Shaping a nanobody against the transcriptional activator FtrA

The starting design is a nanobody, a single antibody domain, that lays its three binding loops across a mostly helical face of the transcriptional activator FtrA from Cytophagales. All structures and binding outcomes here come from computation, and none has been measured.

The target sequence, which may be one domain of the protein: MVVKERLRRAGLQVVHVELGYAEIVQPARLDTARIRKALEAVGFEYIQGKDEITLEKIRTALLDYIHQLENGSNETLSIYLSQSLGINYTCLSRLFSKAKHISIQKYLVLQKIERVKELLEYGELTLSQIAARLGYSSVHYLSTQFKSVTGKSVSEYKALQKPNRKFLDQL

The starting nanobody: EVQLVESGGGLVQAGGSLRLSCAASGSISDVLIMGWYRQAPGKQRVVVASIAYVGTTEYSNSVKGRFTISRDNAKNTVYLQMNSLKPEDTAVYYCWLMDFSDKEYWGQGTQVTVSS

This is the structural model for those sequences.
Amino acid sequence: MVVKERLRRAGLQVVHVELGYAEIVQPARLDTARIRKALEAVGFEYIQGKDEITLEKIRTALLDYIHQLENGSNETLSIYLSQSLGINYTCLSRLFSKAKHISIQKYLVLQKIERVKELLEYGELTLSQIAARLGYSSVHYLSTQFKSVTGKSVSEYKALQKPNRKFLDQL
Amino acid sequence: EVQLVESGGGLVQAGGSLRLSCAASGSISDVLIMGWYRQAPGKQRVVVASIAYVGTTEYSNSVKGRFTISRDNAKNTVYLQMNSLKPEDTAVYYCWLMDFSDKEYWGQGTQVTVSS
């Protein structure tokens, strides 16, 4: 609401506003610096070009993919992304690697590990159940990934998140 | 196809040193972790040392303080510096690597023999 009004005061025709981006009608005489200033004034980043929009869609789709795995999906990453974005996976992978300097697969693992941390903090699932939910073939692979990415074992990580219950009992 | 090629094995007297190296060749994804396993005669293959992509190292208790693992990310090469070698270190040493897709790769092995 405030964002749309501020963009209009900067002379921009707003087509659509969502969390994290806005679509505008490109004026015949584009002033990139002016557009950047208007967006930055309301806390938005100026996204230039179709490739930058596609990169954001890849990131969002990867997070959605992780949620689909938790809901029992058996789709492969390549099929899910290509169907979701309507773009060949090889093209998506090449674009992502060039722009982000890490592979899509590496990025997915890093996001899965963040989800593992959340599930460990909730304390409702065993590590075996977390591995199954996130599409790991075994607890061994989850444990190896977790330690390799975070520098800590799952046991070490869990110990840092819990208060000393012996202290509480003594009080 | 990914191939792991070990080198640096051989015969050494107790108290001596060897340096193993393993180069990964071929088309591989980003490497998650690299390391070394060994298999003594009549025993199961066991981990010796590993190094994660973030640089964190792990060692089996039997080699801590004597062995040092390192990696050259530009060459996809892992090294094992083995000092103060003992006869019980005699084994076939295998290079091992896991990529970010959880695919594992193994070398052919290199013999290390420590005489007393």
């Amino acid at each position: 609401m405030v964002v749309k009004e501020r963009l209009r005061r900067a002379g921009l025709q707003v087509v659509h506003v969502e969390l994290g981006y806005a679509e505008i009608v490109q004026p015949a005489r584009l002033d990139t610096a002016r557009i950047r200033k208007a967006l930055e004034a309301v806390g938005f980043e100026y996204i230039q070009g179709k490739d930058e929009i596609t990169l954001e869609k890849i990131r969002t789709a990867l997070l959605d993919y992780i949620h689909q795995l938790e809901n029992g999906s058996n789709e492969t990453l390549s099929i899910y992304l290509s169907q979701s974005l309507g773009i060949n996976y090889t093209c998506l992978s090449r674009l992502f690697s060039k722009a982000k300097h890490i592979s899509i697969q590496k990025y997915l693992v890093l996001q899965k590990i963040e989800r593992v941390k959340e599930l460990l903090e909730y304390g409702e699932l065993t590590l075996s159940q977390i591995a199954a939910r996130l599409g790991y073939s075994s607890v061994h692979y989850l444990s190896t990934q977790f330690k390799s990415v975070t520098g800590k074992s799952v046991s070490e990580y869990k110990a840092l998140q819990k208060p000393n219950r012996k202290f509480l009992d003594q009080l | 196809e990914v191939q792991l090629v070990e080198s640096g094995g051989g015969l050494v007297q107790a108290g001596g040193s060897l340096r193993l190296s393993c180069a990964a060749s071929g088309s591989i994804s980003d490497v998650l972790i690299m390391g070394w396993y060994r298999q003594a005669p009549g025993k199961q293959r066991v981990v010796v040392a590993s190094i994660a992509y973030v640089g964190t190292t792990e060692y089996s208790n039997s080699v801590k303080g004597r062995f040092t693992i390192s990696r050259d990310n530009a060459k996809n090469t892992v090294y094992l510096q083995m000092n103060s070698l003992k006869p019980e270190d005699t084994a076939v040493y295998y290079c091992w690597l896991m990529d970010f897709s959880d695919k594992e790769y193994w070398g052919q092995g290199t013999q290390v023999t420590v005489s007393s």

Residues are numbered sequentially along each chain, not by an antibody scheme. In the nanobody's CDR1, D30 hydrogen-bonds to the target's S103 and leans on K106, while L32 rests against Q145 and S148. In CDR2, A52, Y53 and V54 meet the target's S148, K106 and V149 respectively, and E58 forms a salt bridge with K147. In CDR3, M98 lies against the target's Y141 and T144, F100 against K106 and V109, and D102 and E104 hydrogen-bond to Q145 and Y141 respectively.

Each round changes the nanobody and compares the result with the working design, the best one so far.

Round 1 makes F100D, which is predicted to impair binding severely. The F100 ring in CDR3 lies against the target's K106 and V109, and with aspartate the model cannot place the nanobody reliably. A nearby lysine might seem to invite an acid, but much of a lysine side chain is hydrocarbon. Together with V109, it probably offers a greasy surface that a short, charged group covers poorly.

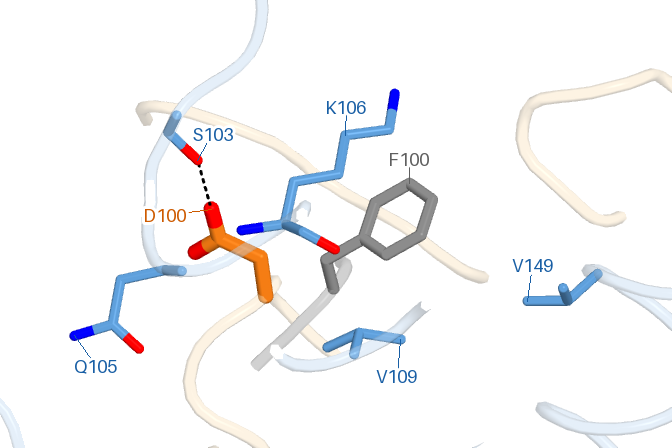
F100D beside the target's K106 and V109, with the old side chain in gray, the new one in orange and target residues in blue. Here and below, any dashes link polar atoms that lie close in one sampled model; only those that persist from model to model count as bonds in the text.

With E58T + F100D in round 2, predicted affinity falls steeply, and the pose is again uncertain. Threonine cannot keep the salt bridge from CDR2's E58 to the target's K147. Since F100D is very damaging alone, however, this pair says little about position 58.

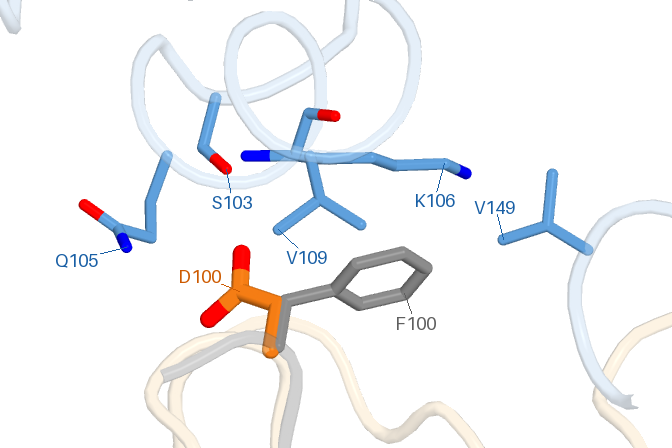
F100D near the target's K106 and V109, with the variant overlaid on the earlier design's pose.

Round 3 tries M98L, and the variant is predicted to bind much more weakly. M98 in CDR3 fits against the target's Y141 and T144, whereas the leucine version finds no dependable position. Both residues are hydrophobic, so shape is the likely issue: methionine is slender and flexible, while leucine is forked and shorter in reach.

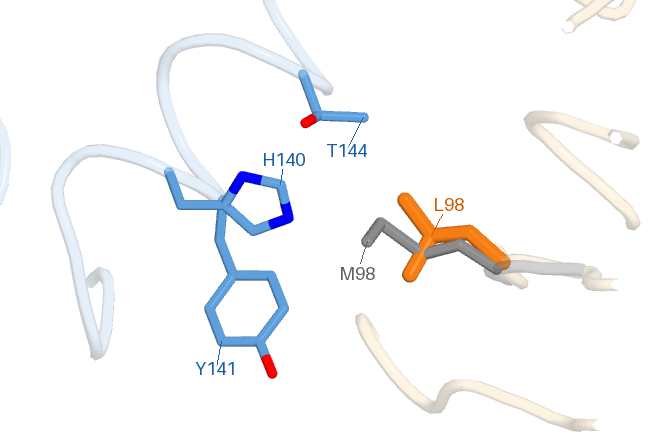
M98L by the target's H140, Y141 and T144, superimposed on the earlier design's pose.

S101N + D102G, in round 4, makes the nanobody far less likely to bind, by the model. In CDR3, S101 only grazes the target's Q105, but D102 lies against Y141 and Q145 and hydrogen-bonds to the latter. Glycine removes that side chain and may loosen the loop. The variant has no clear pose, and this round cannot divide the blame.

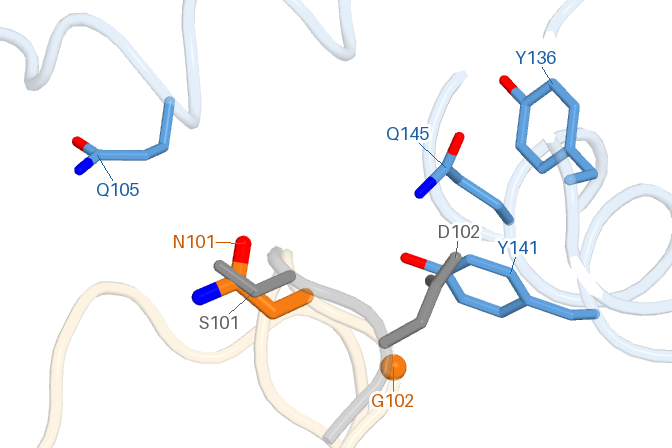
S101N + D102G with the target's Q105, Y141 and Q145.

Round 5 makes D102N, which is predicted to improve binding. Asparagine keeps the contacts with the target's Y141 and Q145, including the hydrogen bond, and the nanobody's D30 gains a hydrogen bond to the backbone of the target's S103. An amide of nearly the same shape may suit these uncharged neighbors because it is cheaper to take out of water than a carboxylate. D102N enters the working design.

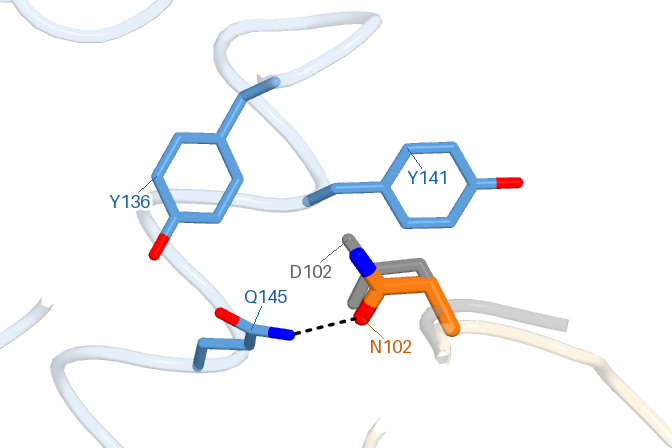
D102N next to the target's Y136, Y141 and Q145.

In round 6, N102G sends predicted affinity sharply down. With no side chain to meet the target's Y141 and Q145, the complex becomes uncertain. Glycine at 102 is therefore damaging even without the S101N of round 4, probably through lost contacts, added flexibility or both.

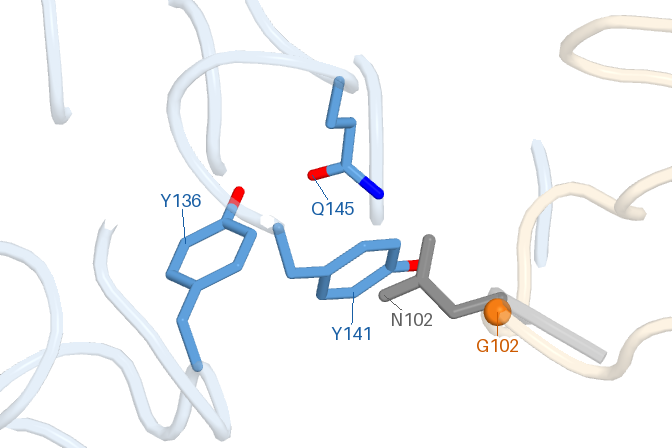
N102G next to the target's Y136, Y141 and Q145.

Round 7 tests L32I, and it is predicted to impair binding greatly. L32 in CDR1 nestles against the target's Q145 and S148, but its isomer yields no trustworthy arrangement. Isoleucine branches closer to the backbone, which suggests that this spot on the helix needs a particular shape as well as a hydrophobic residue.

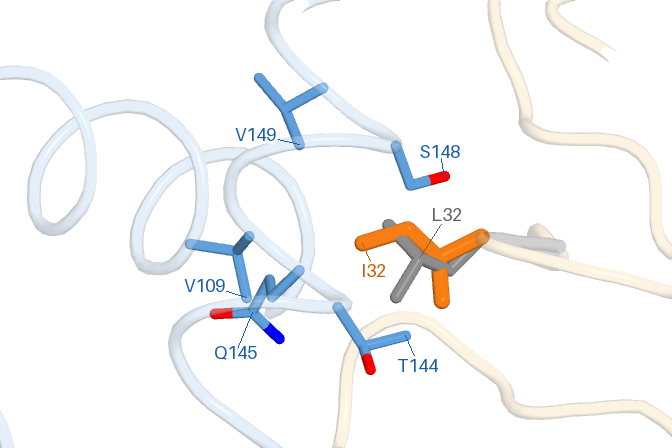
L32I among the target's T144, Q145, S148 and V149.

The round 8 variant, D30L + A52L, is predicted to bind far more weakly. D30 hydrogen-bonds to both the side chain and the backbone of the target's S103, which a leucine side chain cannot do. A52 in CDR2 sits against the target's S148, where a larger residue may not fit. Either could explain why the model settles on no pose.

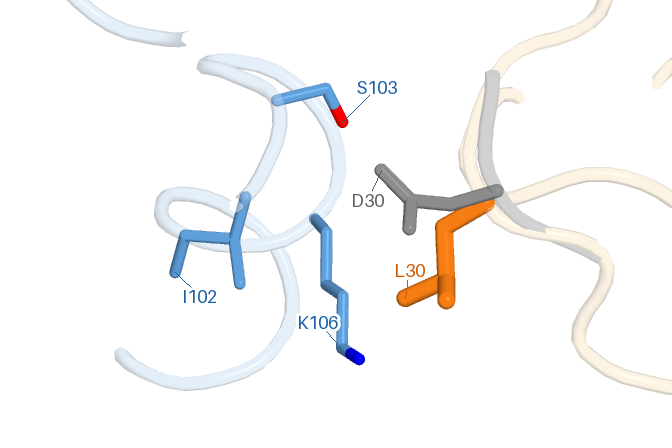
D30L near the target's S103 and K106, with the variant set onto the earlier design's pose.

Round 9 combines L32F + F100L, and predicted affinity drops a long way. Position 32, facing the target's Q145 and S148, gains a ring, while position 100, facing K106 and V109, loses one. The backbone of F100 also hydrogen-bonds to the target's Q145 in the working design. The variant cannot be placed with confidence, so keeping both positions hydrophobic is not enough, though neither change is isolated.

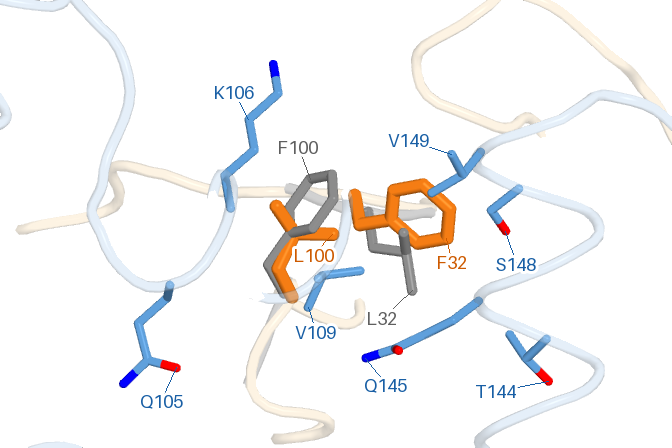
L32F + F100L with the target's K106, V109, Q145 and S148, overlaid on the earlier design's pose.

Y53E, in round 10, leaves predicted affinity about the same. The Y53 ring in CDR2 rests on the target's K106, S148 and V149, and glutamate trades those contacts for a salt bridge with K106. The gain and loss appear to cancel, so this position can apparently engage the lysine by packing or by charge. The working design keeps Y53.

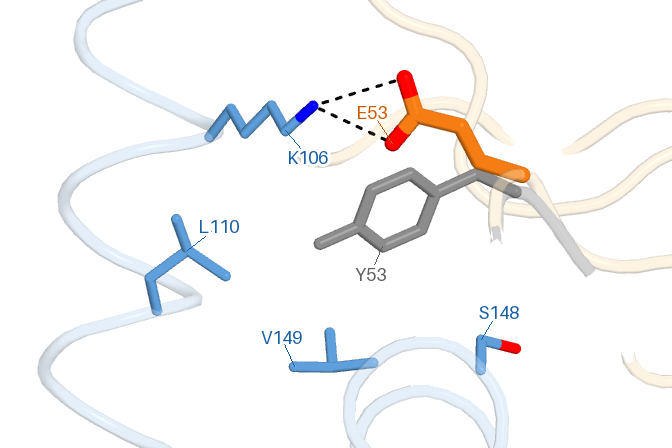
Y53E with the target's K106, S148 and V149.

Round 11 makes V54Y, and the nanobody is much less likely to bind, by the model. V54 in CDR2 touches the target's V149, and with tyrosine no convincing complex emerges. The large ring may be more than this spot can accommodate.

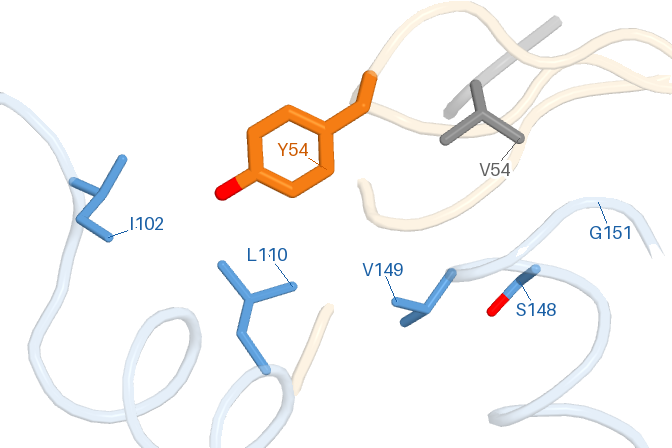
V54Y near the target's L110, S148, V149 and G151.

D30M + T56R, in round 12, is predicted to impair binding heavily. Methionine gives up the hydrogen bonds from D30 to the target's S103. T56 in CDR2 only brushes the target's G151, and arginine adds bulk and positive charge near a lysine-bearing part of the target. The pose is unresolved. As in round 8, a second change prevents us from pinning the loss on position 30.

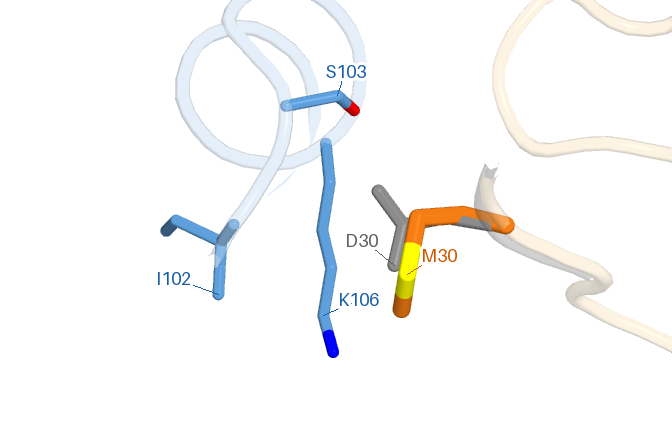
D30M by the target's S103 and K106, superimposed on the earlier design's pose.

Round 13 brings L32E + F100Q, and predicted affinity falls drastically. The leucine against the target's Q145 and S148 and the phenylalanine against K106 and V109 both become polar, and the model finds no reliable fit. Lost hydrophobic packing is a plausible cause, although the share of each change is unknown.

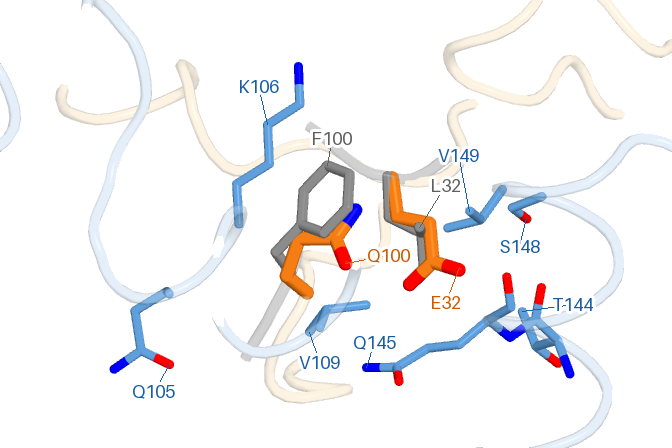
L32E + F100Q with the target's K106, V109, Q145 and S148, set onto the earlier design's pose.

With I33V in round 14, the nanobody is predicted to bind more tightly. This CDR1 residue only skims the target's T144 and S148, before and after losing a methyl group, and the nanobody's V54 actually loses its packing against the target's V149. The contacts do not explain the gain. I33V joins D102N in the working design.

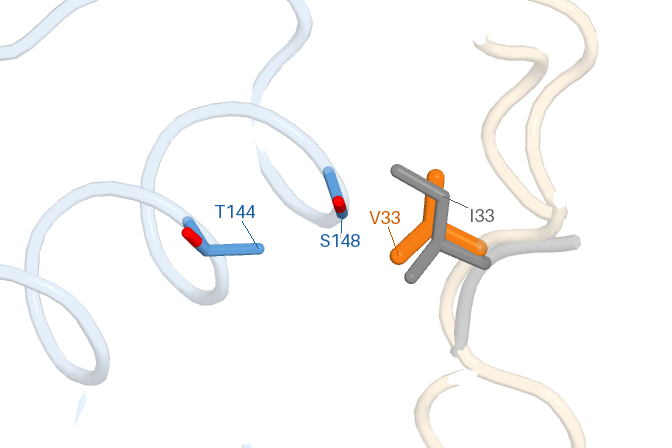
I33V beside the target's T144 and S148.

Round 15 tries L32N, which is predicted to weaken binding markedly. Asparagine resembles leucine in outline but is smaller and polar, and no firm pose remains. Although the target's Q145 and S148 are polar themselves, they seem to serve here as a surface to pack against. With round 7, this suggests that both leucine's shape and its hydrophobicity matter.

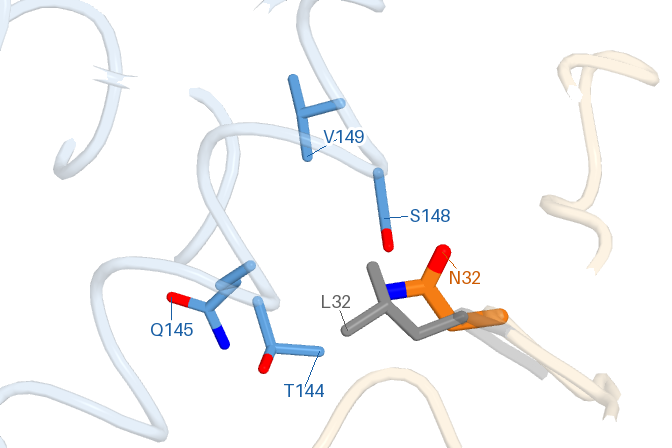
L32N among the target's T144, Q145, S148 and V149.

The round 16 pair, Y53V + T56Y, is predicted to bind much more weakly. Where Y53 meets the target's K106, S148 and V149, valine just reaches S148. Y56 keeps threonine's contact with the target's G151 and adds K147, while the nanobody's S101 no longer rests on Q105. Unlike the glutamate of round 10, valine offers K106 nothing in place of the ring. That may be the cost, but T56Y could also contribute.

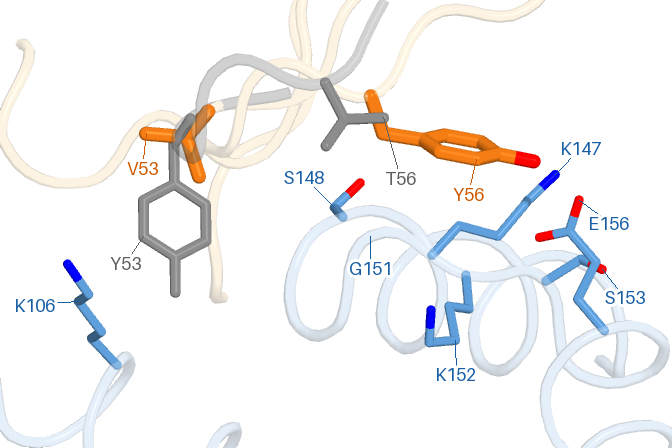
Y53V + T56Y with the target's K106, K147, S148 and G151.

In round 17, S101Y makes binding far less likely, by the model. S101 lies against the target's Q105 in the working design, and the tyrosine variant has no well-defined placement. A large ring may crowd Q105 or disturb the loop that presents the nanobody's F100 and N102.

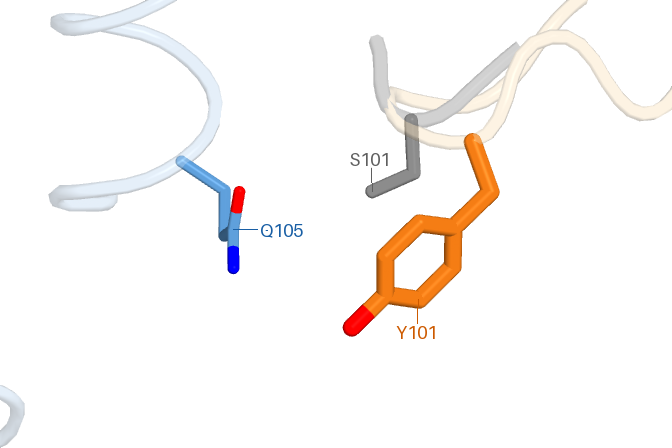
S101Y beside the target's Q105.

Round 18 makes V54N + E58D, and predicted affinity rises. V54 by now has only faint contact with the target's S148 and V149, whereas asparagine hydrogen-bonds to the backbone of S148. The shorter D58 keeps both the packing and the salt bridge with the target's K147. Elsewhere, the nanobody's W96 comes to rest on the target's T144, M98 reaches H140 and E104 hydrogen-bonds to H140, while D30 loses its contact with K106 and F100 its backbone bond to Q145. The nanobody seems to settle a little differently, and neither change can take the credit alone. Both are carried forward.

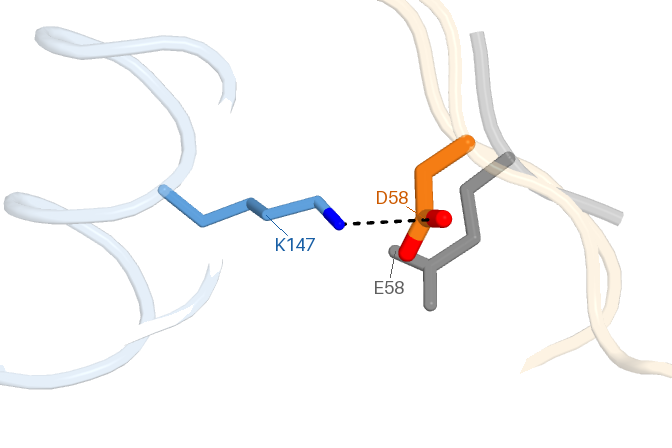
E58D beside the target's K147.

The best design overall thus carries I33V + V54N + E58D + D102N. It is predicted to bind far more tightly than the starting design, and its interface is modelled with confidence.

Its sequence: EVQLVESGGGLVQAGGSLRLSCAASGSISDVLVMGWYRQAPGKQRVVVASIAYNGTTDYSNSVKGRFTISRDNAKNTVYLQMNSLKPEDTAVYYCWLMDFSNKEYWGQGTQVTVSS

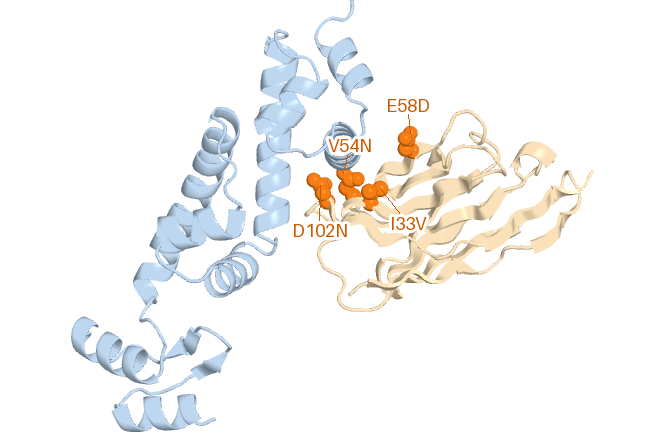
The whole final complex, with the target in pale blue, the nanobody in pale orange and the side chains that differ from the start as orange spheres.

For this target, the predictions favor well-fitted hydrophobic side chains at three nanobody positions: leucine at 32 against the target's T144, Q145 and S148, methionine at 98 against H140, Y141 and T144, and phenylalanine at 100 against K106 and V109. Position 53 can meet the target's K106 with either tyrosine or glutamate, and valine is favored over isoleucine at 33 for reasons the contacts leave open.

Around these, the predictions favor short polar side chains with specific partners. Asparagine at 102, which bonds to the target's Q145, has the clearest support. Asparagine at 54 for the S148 backbone and aspartate at 58 for K147 are supported as a pair. Aspartate at 30 for S103 looks worth keeping, though it is only ever replaced alongside another change. The nanobody's A52, W96 and E104 complete the modelled interface but are never varied alone.

The predictions argue against aspartate at 100, glycine at 102, tyrosine at 54 or 101, and even the seemingly mild swaps to isoleucine or asparagine at 32 and leucine at 98. They favor leaving the hydrophobic anchors intact and making small adjustments around them.